# Side-chain requirements of a minibinder for a lipoyl-binding domain

A site built largely from β-strands poses a mixed chemical problem: a binder must cover exposed hydrophobic side chains while replacing the water around neighbouring backbone groups and charges. The target here, a lipoyl-binding domain-containing protein from Thermaceae, presented such a surface, with valine, methionine and tyrosine set among polar and charged residues.

The target sequence was: MAKVSVVVPDVWGEDKSQEAVIVNWYYPEGAEVREGDLLAEGMLEKVTFEIRAPASGRLARILAPVDATVKAGHVVAEIETG

The starting design, a helical minibinder of 70 residues, was: ESYVRTHKRITRKILRMEGAEELDEEAVREMERVLREMGFSDRDLEDPENRRRFFHRLLDAVFGLIDRAQ

The two are predicted to dock like this:
Amino acid sequence: MAKVSVVVPDVWGEDKSQEAVIVNWYYPEGAEVREGDLLAEGMLEKVTFEIRAPASGRLARILAPVDATVKAGHVVAEIETG
Amino acid sequence: ESYVRTHKRITRKILRMEGAEELDEEAVREMERVLREMGFSDRDLEDPENRRRFFHRLLDAVFGLIDRAQ
């Protein structure tokens, strides 16, 4: 059983100190997901960004729920593979 | 907890981040208007695709409100 971290993509420009907010999760903990599935959306300033599954498996944990503040590289969930 | 309450919290966080906290009541009314226009109940928001459509409409409405106030 392998684990893959779901991370916030680096959609920041030069100012890495700005905070983003998780605005929606599309699957609950325990759901089966496939690589590329839209798992969550974040918002940085006025622009939304997608957080997609990096691998197929079970969405085992959501670490950054809706309304959580996050930055680039923040681990927001774990997917269990195999 | 309902997705409506969750989106109210997100809306308030957006207002705080934009320095527009005085618009709180107006933004909540905008959110309620968007729900009415889309015909969405709490149950409709259980569908992730409906939540996505609602959220994008909500963002447009909230930032439109902020832009008009500035």

All structures and binding changes described here were computed predictions, not measurements.

The starting binder met the target through helices 1 and 4. Helix 1 lay against target Val21, Val23, Val66 and Asp67, while helix 4 reached from target Asn24 and Tyr26 across to Met43 and Lys46. Each mutant carried one substitution in the running best and was compared with that design.

## Helix 4 beside target Asn24 and Tyr26

Against the target, changing binder arginine 51 to tryptophan made for a worse predicted binder. Arg51 had formed hydrogen bonds to target Asn24 and the backbone of Trp25. The mutant could not be placed reliably, but a rigid indole with a single donor was probably a poor replacement for a flexible guanidinium group.

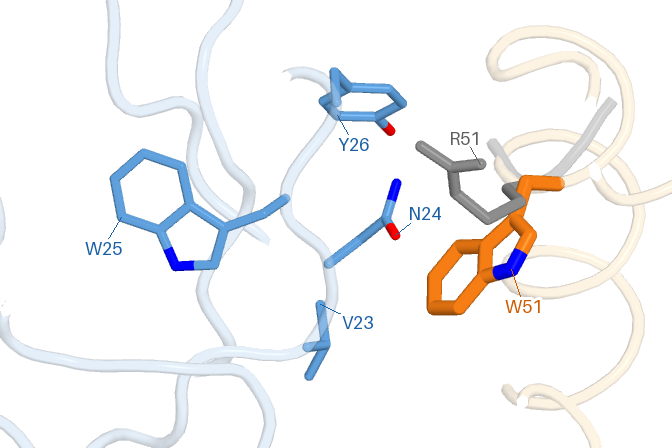
Arginine 51 (gray) to tryptophan (orange), with target Val23, Asn24, Trp25 and Tyr26 in blue. Each close-up shows one of several predicted models, with close polar atoms joined by dashes; the text follows the consensus of the predictions, so the two can differ.

Predicted binding after substitution of arginine 51 to tyrosine was weaker. Again no dependable bound arrangement emerged. Tyrosine can donate a hydrogen bond, but its hydroxyl presumably could not reproduce the links from arginine to target Asn24 and Trp25.

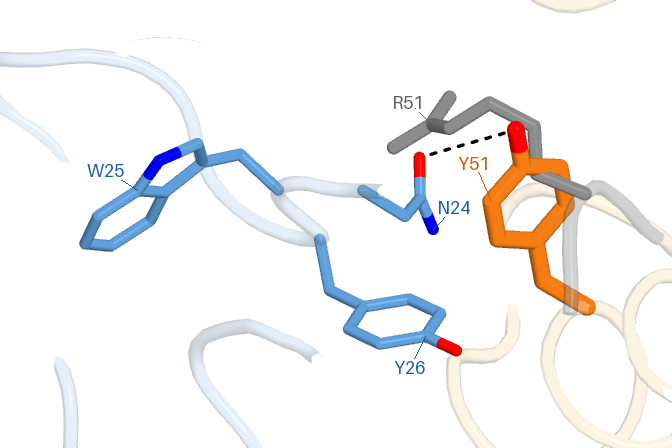
Arginine 51 to tyrosine, beside target Asn24, Trp25 and Tyr26.

The arginine 52 to valine mutant was predicted to bind less tightly than the running best. Arg52 had rested against target Tyr26 and Leu38 and formed salt bridges with Glu41 and Glu50. Valine kept only the Tyr26 contact, suggesting that this acidic patch called for length and positive charge. The starting design remained the running best.

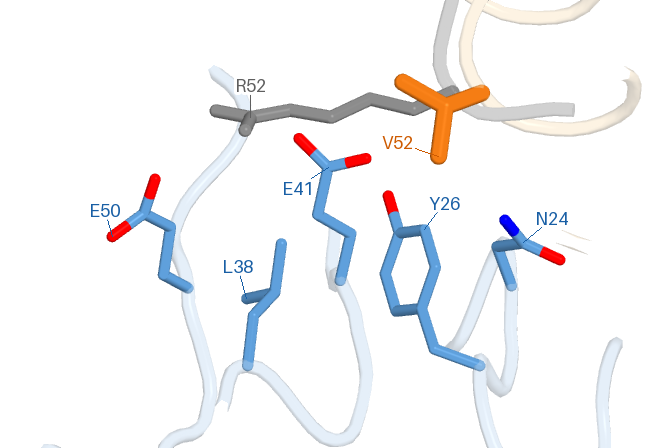
Arginine 52 to valine, with target Tyr26, Leu38, Glu41 and Glu50.

## Helix 2, outside the contact surface

Changing aspartate 24 to phenylalanine made for a better predicted binder. Neither side chain at this helix 2 position touched the target consistently, and elsewhere the salt bridge from binder Asp67 to target Lys46 was lost. The contacts therefore did not explain the gain. Phe24 was carried forward.

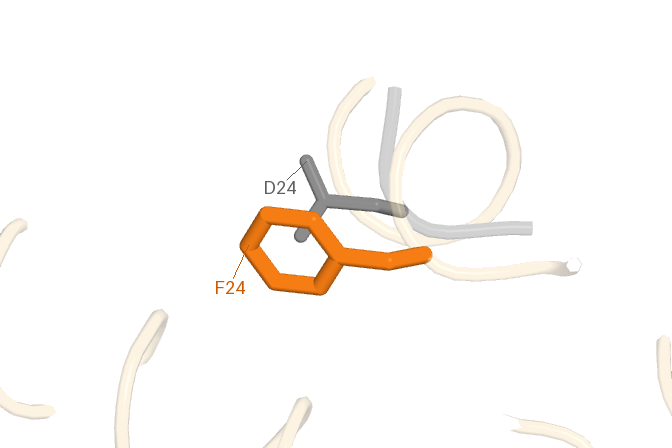
Aspartate 24 to phenylalanine, with no target residue close enough to draw.

## Helix 1 and the periphery

Modelled binding after substitution of histidine 7 to tyrosine was far stronger. His7, on helix 1, had only grazed target Val23, whereas tyrosine formed a hydrogen bond to its backbone. The longer side chain apparently brought a hydroxyl within reach of a polar group on the strand. Tyr7 joined Phe24 in the running best.

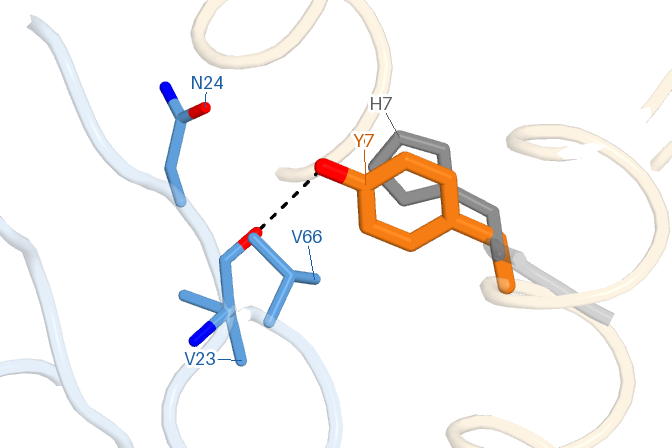
Histidine 7 to tyrosine, near target Val23, Asn24 and Val66.

The isoleucine 10 to leucine mutant was expected to bind less tightly than the running best. Leucine kept the contacts with target Val23 and Asp67 and added Val66, but its neighbours changed partners. Binder Tyr7 bonded to target Asn24 instead of the Val23 backbone, and binder Pro48 lost its backbone bond to Asn24. Binder Lys13 exchanged its salt bridge with target Asp67 for contacts with Val21 and Thr69. Moving one branch point may thus have disturbed a better polar arrangement.

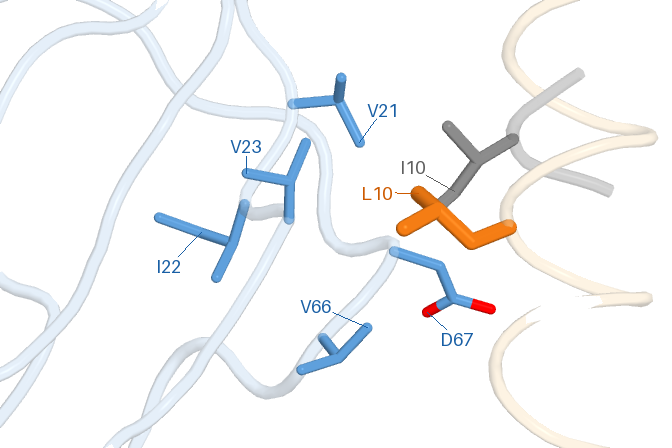
Isoleucine 10 to leucine, among target Val21, Val23, Val66 and Asp67.

Changing arginine 43 to alanine left predicted binding essentially unchanged. This helix 3 position made no lasting contact with the target in either form, consistent with its tolerance of a much smaller residue. Arg43 was retained.

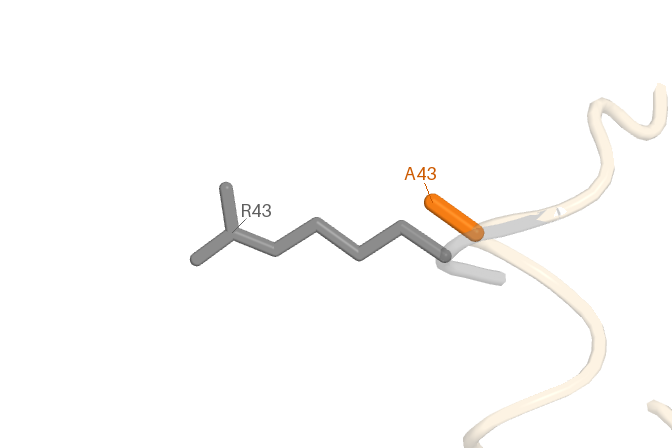
Arginine 43 to alanine, with no target residue near enough to show.

Computed binding after substitution of glutamate 18 to tryptophan was about the same. Glu18, on helix 1, had scarcely reached target Lys46. The indole lay against that lysine, and binder Phe55 gained a contact with target Thr48, but the added packing brought no evident benefit and the substitution was not kept.

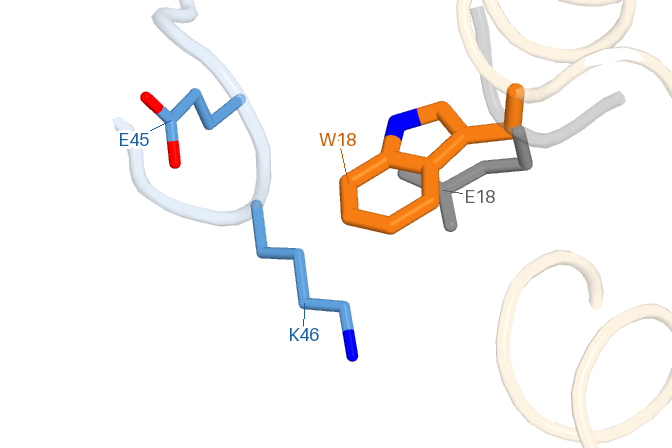
Glutamate 18 to tryptophan, beside target Glu45 and Lys46.

The tyrosine 7 to leucine mutant was predicted to bind far less tightly than the running best. Leucine lost the bond to the target Val23 backbone and found no stable contact of its own. Binder Arg51 also lost its hydrogen bonds to target Asn24 and Trp25, merely resting against Asn24. Together with the histidine result, this suggested that position 7 needed both reach and a polar tip.

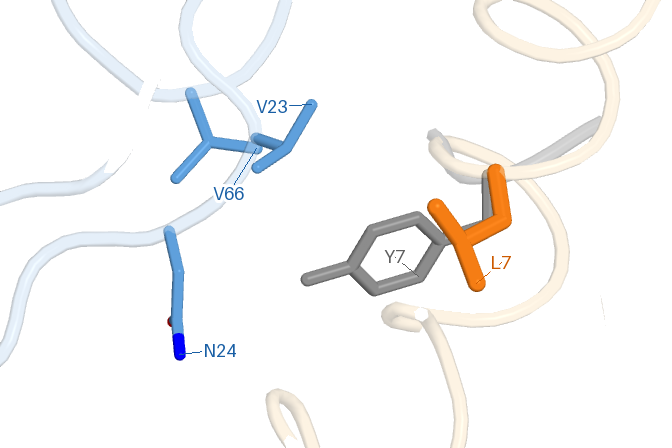
Tyrosine 7 to leucine, near target Val23, Asn24 and Val66.

## Helix 4 along the target strands

Changing proline 48 to glutamine made for a far worse predicted binder. Pro48 had lain against target Tyr26 while its backbone formed a hydrogen bond with Asn24. The mutant had no trustworthy placement. Proline often fits well against aromatic rings and restricts the backbone near the start of a helix, and either property may have mattered.

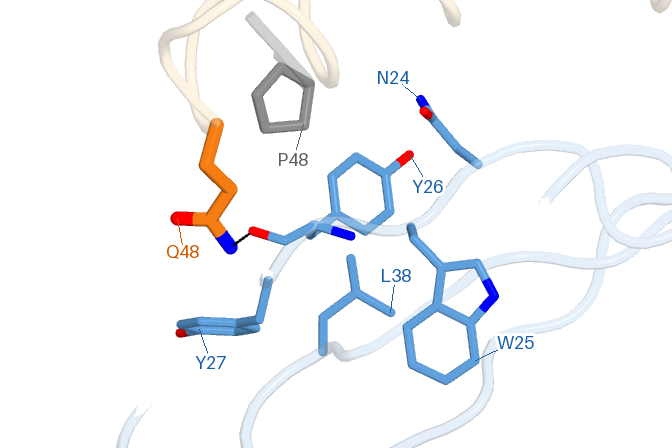
Proline 48 to glutamine, with target Asn24, Trp25, Tyr26, Tyr27 and Leu38.

Predicted binding after substitution of arginine 51 to glutamate was far weaker, and the bound geometry was uncertain. Glutamate is shorter, opposite in charge and without a side-chain donor, so it probably could not replace the bonds to target Asn24 and the Trp25 backbone.

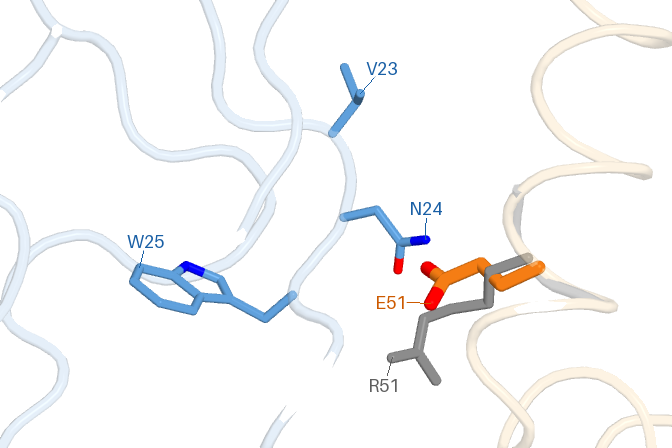
Arginine 51 to glutamate, laid onto the earlier design's pose beside target Val23, Asn24 and Trp25.

The leucine 59 to alanine mutant was predicted to bind more tightly than the running best. Leu59 had pressed against target Met43, which alanine only brushed. Binder Met17 gained a contact with target Glu19, and binder Asp67 recovered its salt bridge with target Lys46. Meanwhile, binder Arg52 lost its bridge to target Glu50, and binder His56 its packing against target Thr48. Removing bulk may have let the helices settle differently. Ala59 was carried forward with Tyr7 and Phe24.

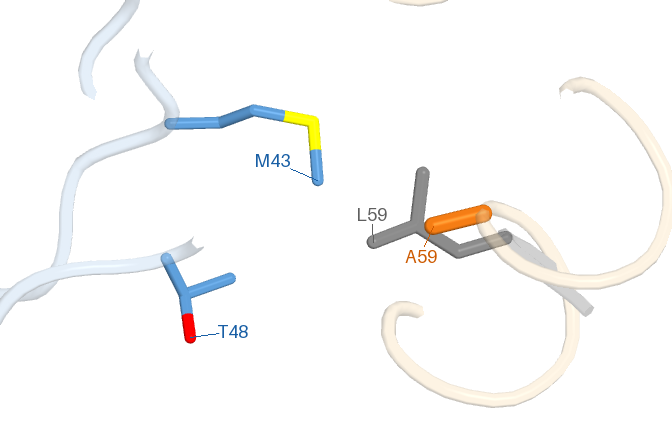
Leucine 59 to alanine, facing target Met43 and Thr48.

Changing glutamate 49 to tyrosine gave a far worse binder in the prediction. Glu49 had made only glancing contact with target Tyr26, and the mutant could not be positioned with confidence. That marginal contact did not account for so large a loss.

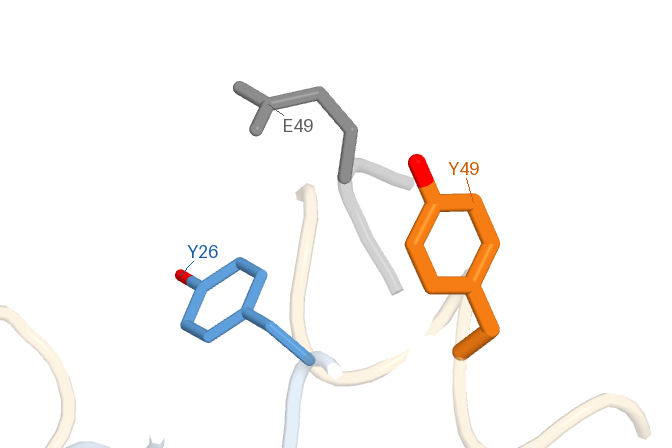
Glutamate 49 to tyrosine, superimposed on the earlier design's pose near target Tyr26.

## Across the face formed by helices 1 and 4

Modelled binding after substitution of threonine 6 to lysine was about the same. Thr6 had hardly touched target Val66 and Asp67, whereas lysine settled against Val66, as did binder Tyr3. However, binder Glu1 approached the like charge of target Asp67, and the salt bridges from binder Lys13 to target Asp67 and from binder Asp67 to target Lys46 disappeared. Gains and losses may have cancelled, and Thr6 stayed.

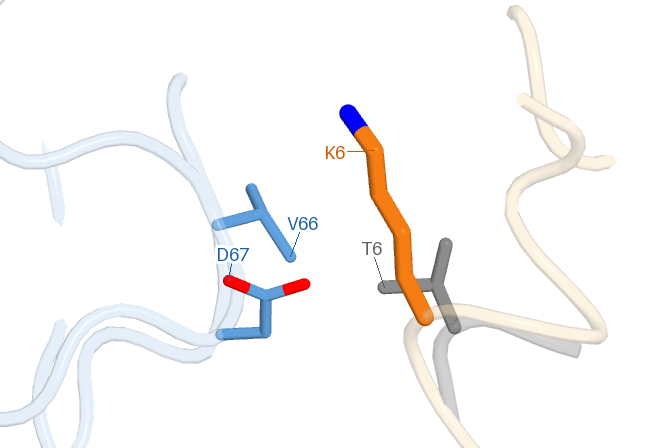
Threonine 6 to lysine, beside target Val66 and Asp67.

The phenylalanine 55 to lysine mutant was expected to bind far less tightly than the running best. From helix 4, Phe55 had covered target Val23 and Met43. No reliable complex emerged with lysine, probably because it removed a broad nonpolar surface and introduced a charge that would be costly to bury there.

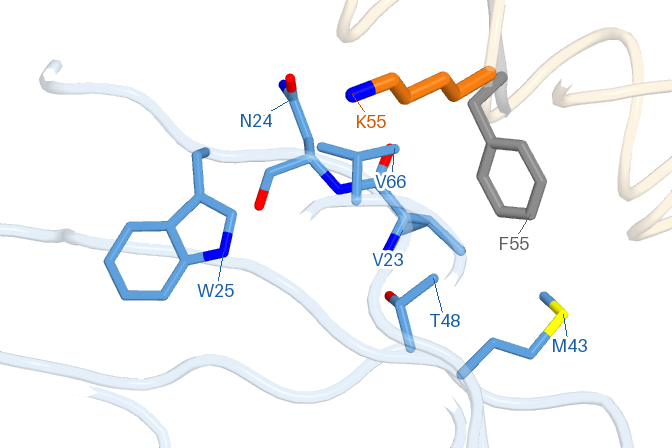
Phenylalanine 55 to lysine, laid onto the earlier design's pose with target Val23, Asn24, Met43 and Thr48.

Changing methionine 17 to arginine made for a comparable predicted binder. Met17, on helix 1, had leaned on target Glu19. Arginine preserved that contact and added a salt bridge and a hydrogen bond to the Glu19 backbone. The cost of removing water from these groups may have offset the new bonds, and Met17 was retained.

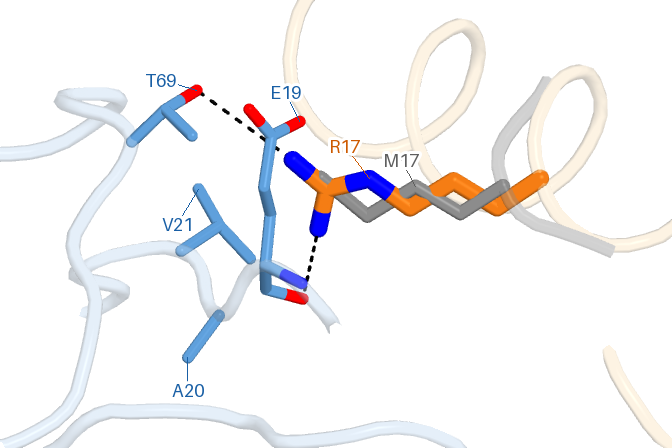
Methionine 17 to arginine, near target Glu19, Ala20, Val21 and Thr69.

Computed binding after substitution of arginine 9 to lysine was much the same. Arg9 had formed a salt bridge with target Asp67, which lysine only just reached. Binder Lys13 also lost its bridge to that aspartate, while binder Thr6 gained a contact with target Val66. These ion pairs seemed dispensable, although the running best kept Arg9.

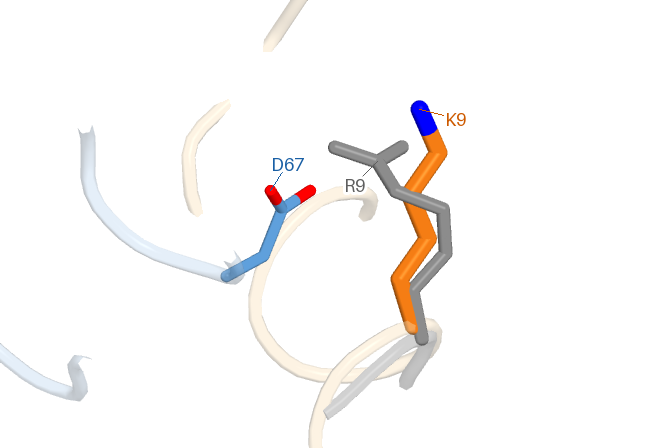
Arginine 9 to lysine, opposite target Asp67.

The arginine 51 to histidine mutant was predicted to bind far less tightly than the running best. Its position on the target was unresolved. Histidine can form hydrogen bonds, but it is short and mostly neutral, and presumably could not span target Asn24 and the Trp25 backbone as arginine had.

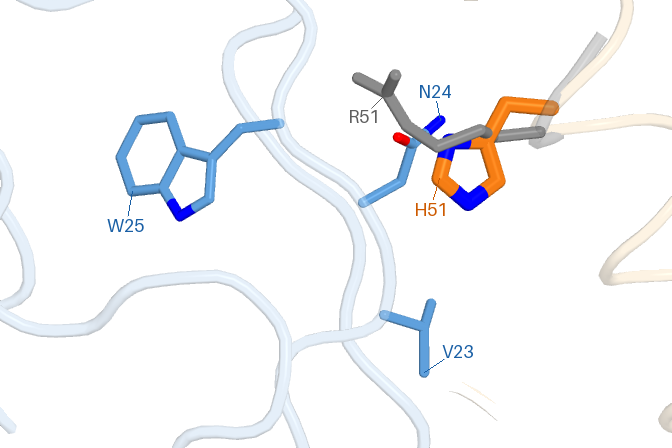
Arginine 51 to histidine, overlaid on the earlier design's pose beside target Val23, Asn24 and Trp25.

Changing histidine 56 to leucine left the binder about equal in predicted affinity. In the running best, His56 only skirted target Glu41 and Thr48, and leucine made no persistent contact. Binder Thr6 gained a contact with target Val66, while binder Lys13 lost its bridge to target Asp67 and binder Ile14 its packing against target Met43. His56 apparently contributed little in this background, and the substitution was not adopted.

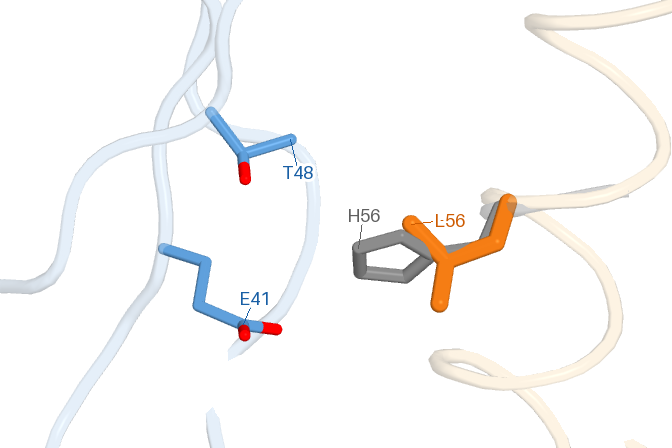
Histidine 56 to leucine, near target Glu41 and Thr48.

## The interface as a whole

The best design overall combined histidine 7 to tyrosine, aspartate 24 to phenylalanine and leucine 59 to alanine. It was predicted to bind far better than the starting design, and its interface was modelled with confidence.

Its sequence was: ESYVRTYKRITRKILRMEGAEELFEEAVREMERVLREMGFSDRDLEDPENRRRFFHRLADAVFGLIDRAQ

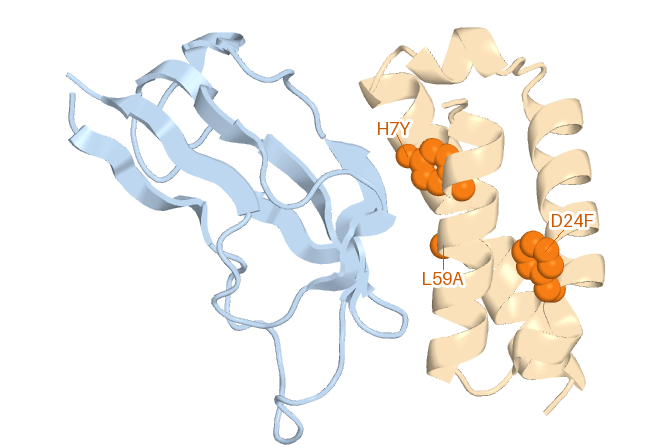
The final complex, with the target in pale blue, the binder in pale orange and the side chains that differ from the start as orange spheres.

The predictions favored a binder that engaged the target from Val23 to Tyr26, backbone included. This meant a long side chain with a polar tip at binder position 7, supplied by tyrosine, together with proline at 48 and arginine at 51, where all four replacements lowered predicted binding. They also favored a nonpolar ring at 55 over target Val23 and Met43, β-branched isoleucine at 10, and a long, positive side chain at 52 near target Glu41. Alanine was preferred to leucine at 59, and phenylalanine to aspartate at 24, the latter without an evident explanation.

The changes to avoid, on these predictions, were those that removed hydrogen bonds to the target Val23 and Trp25 backbone, put a charge on the hydrophobic patch, or introduced glutamine at binder position 48 or tyrosine at 49. Extra contacts from binder positions 6, 17 and 18 were tolerated but did not improve predicted binding.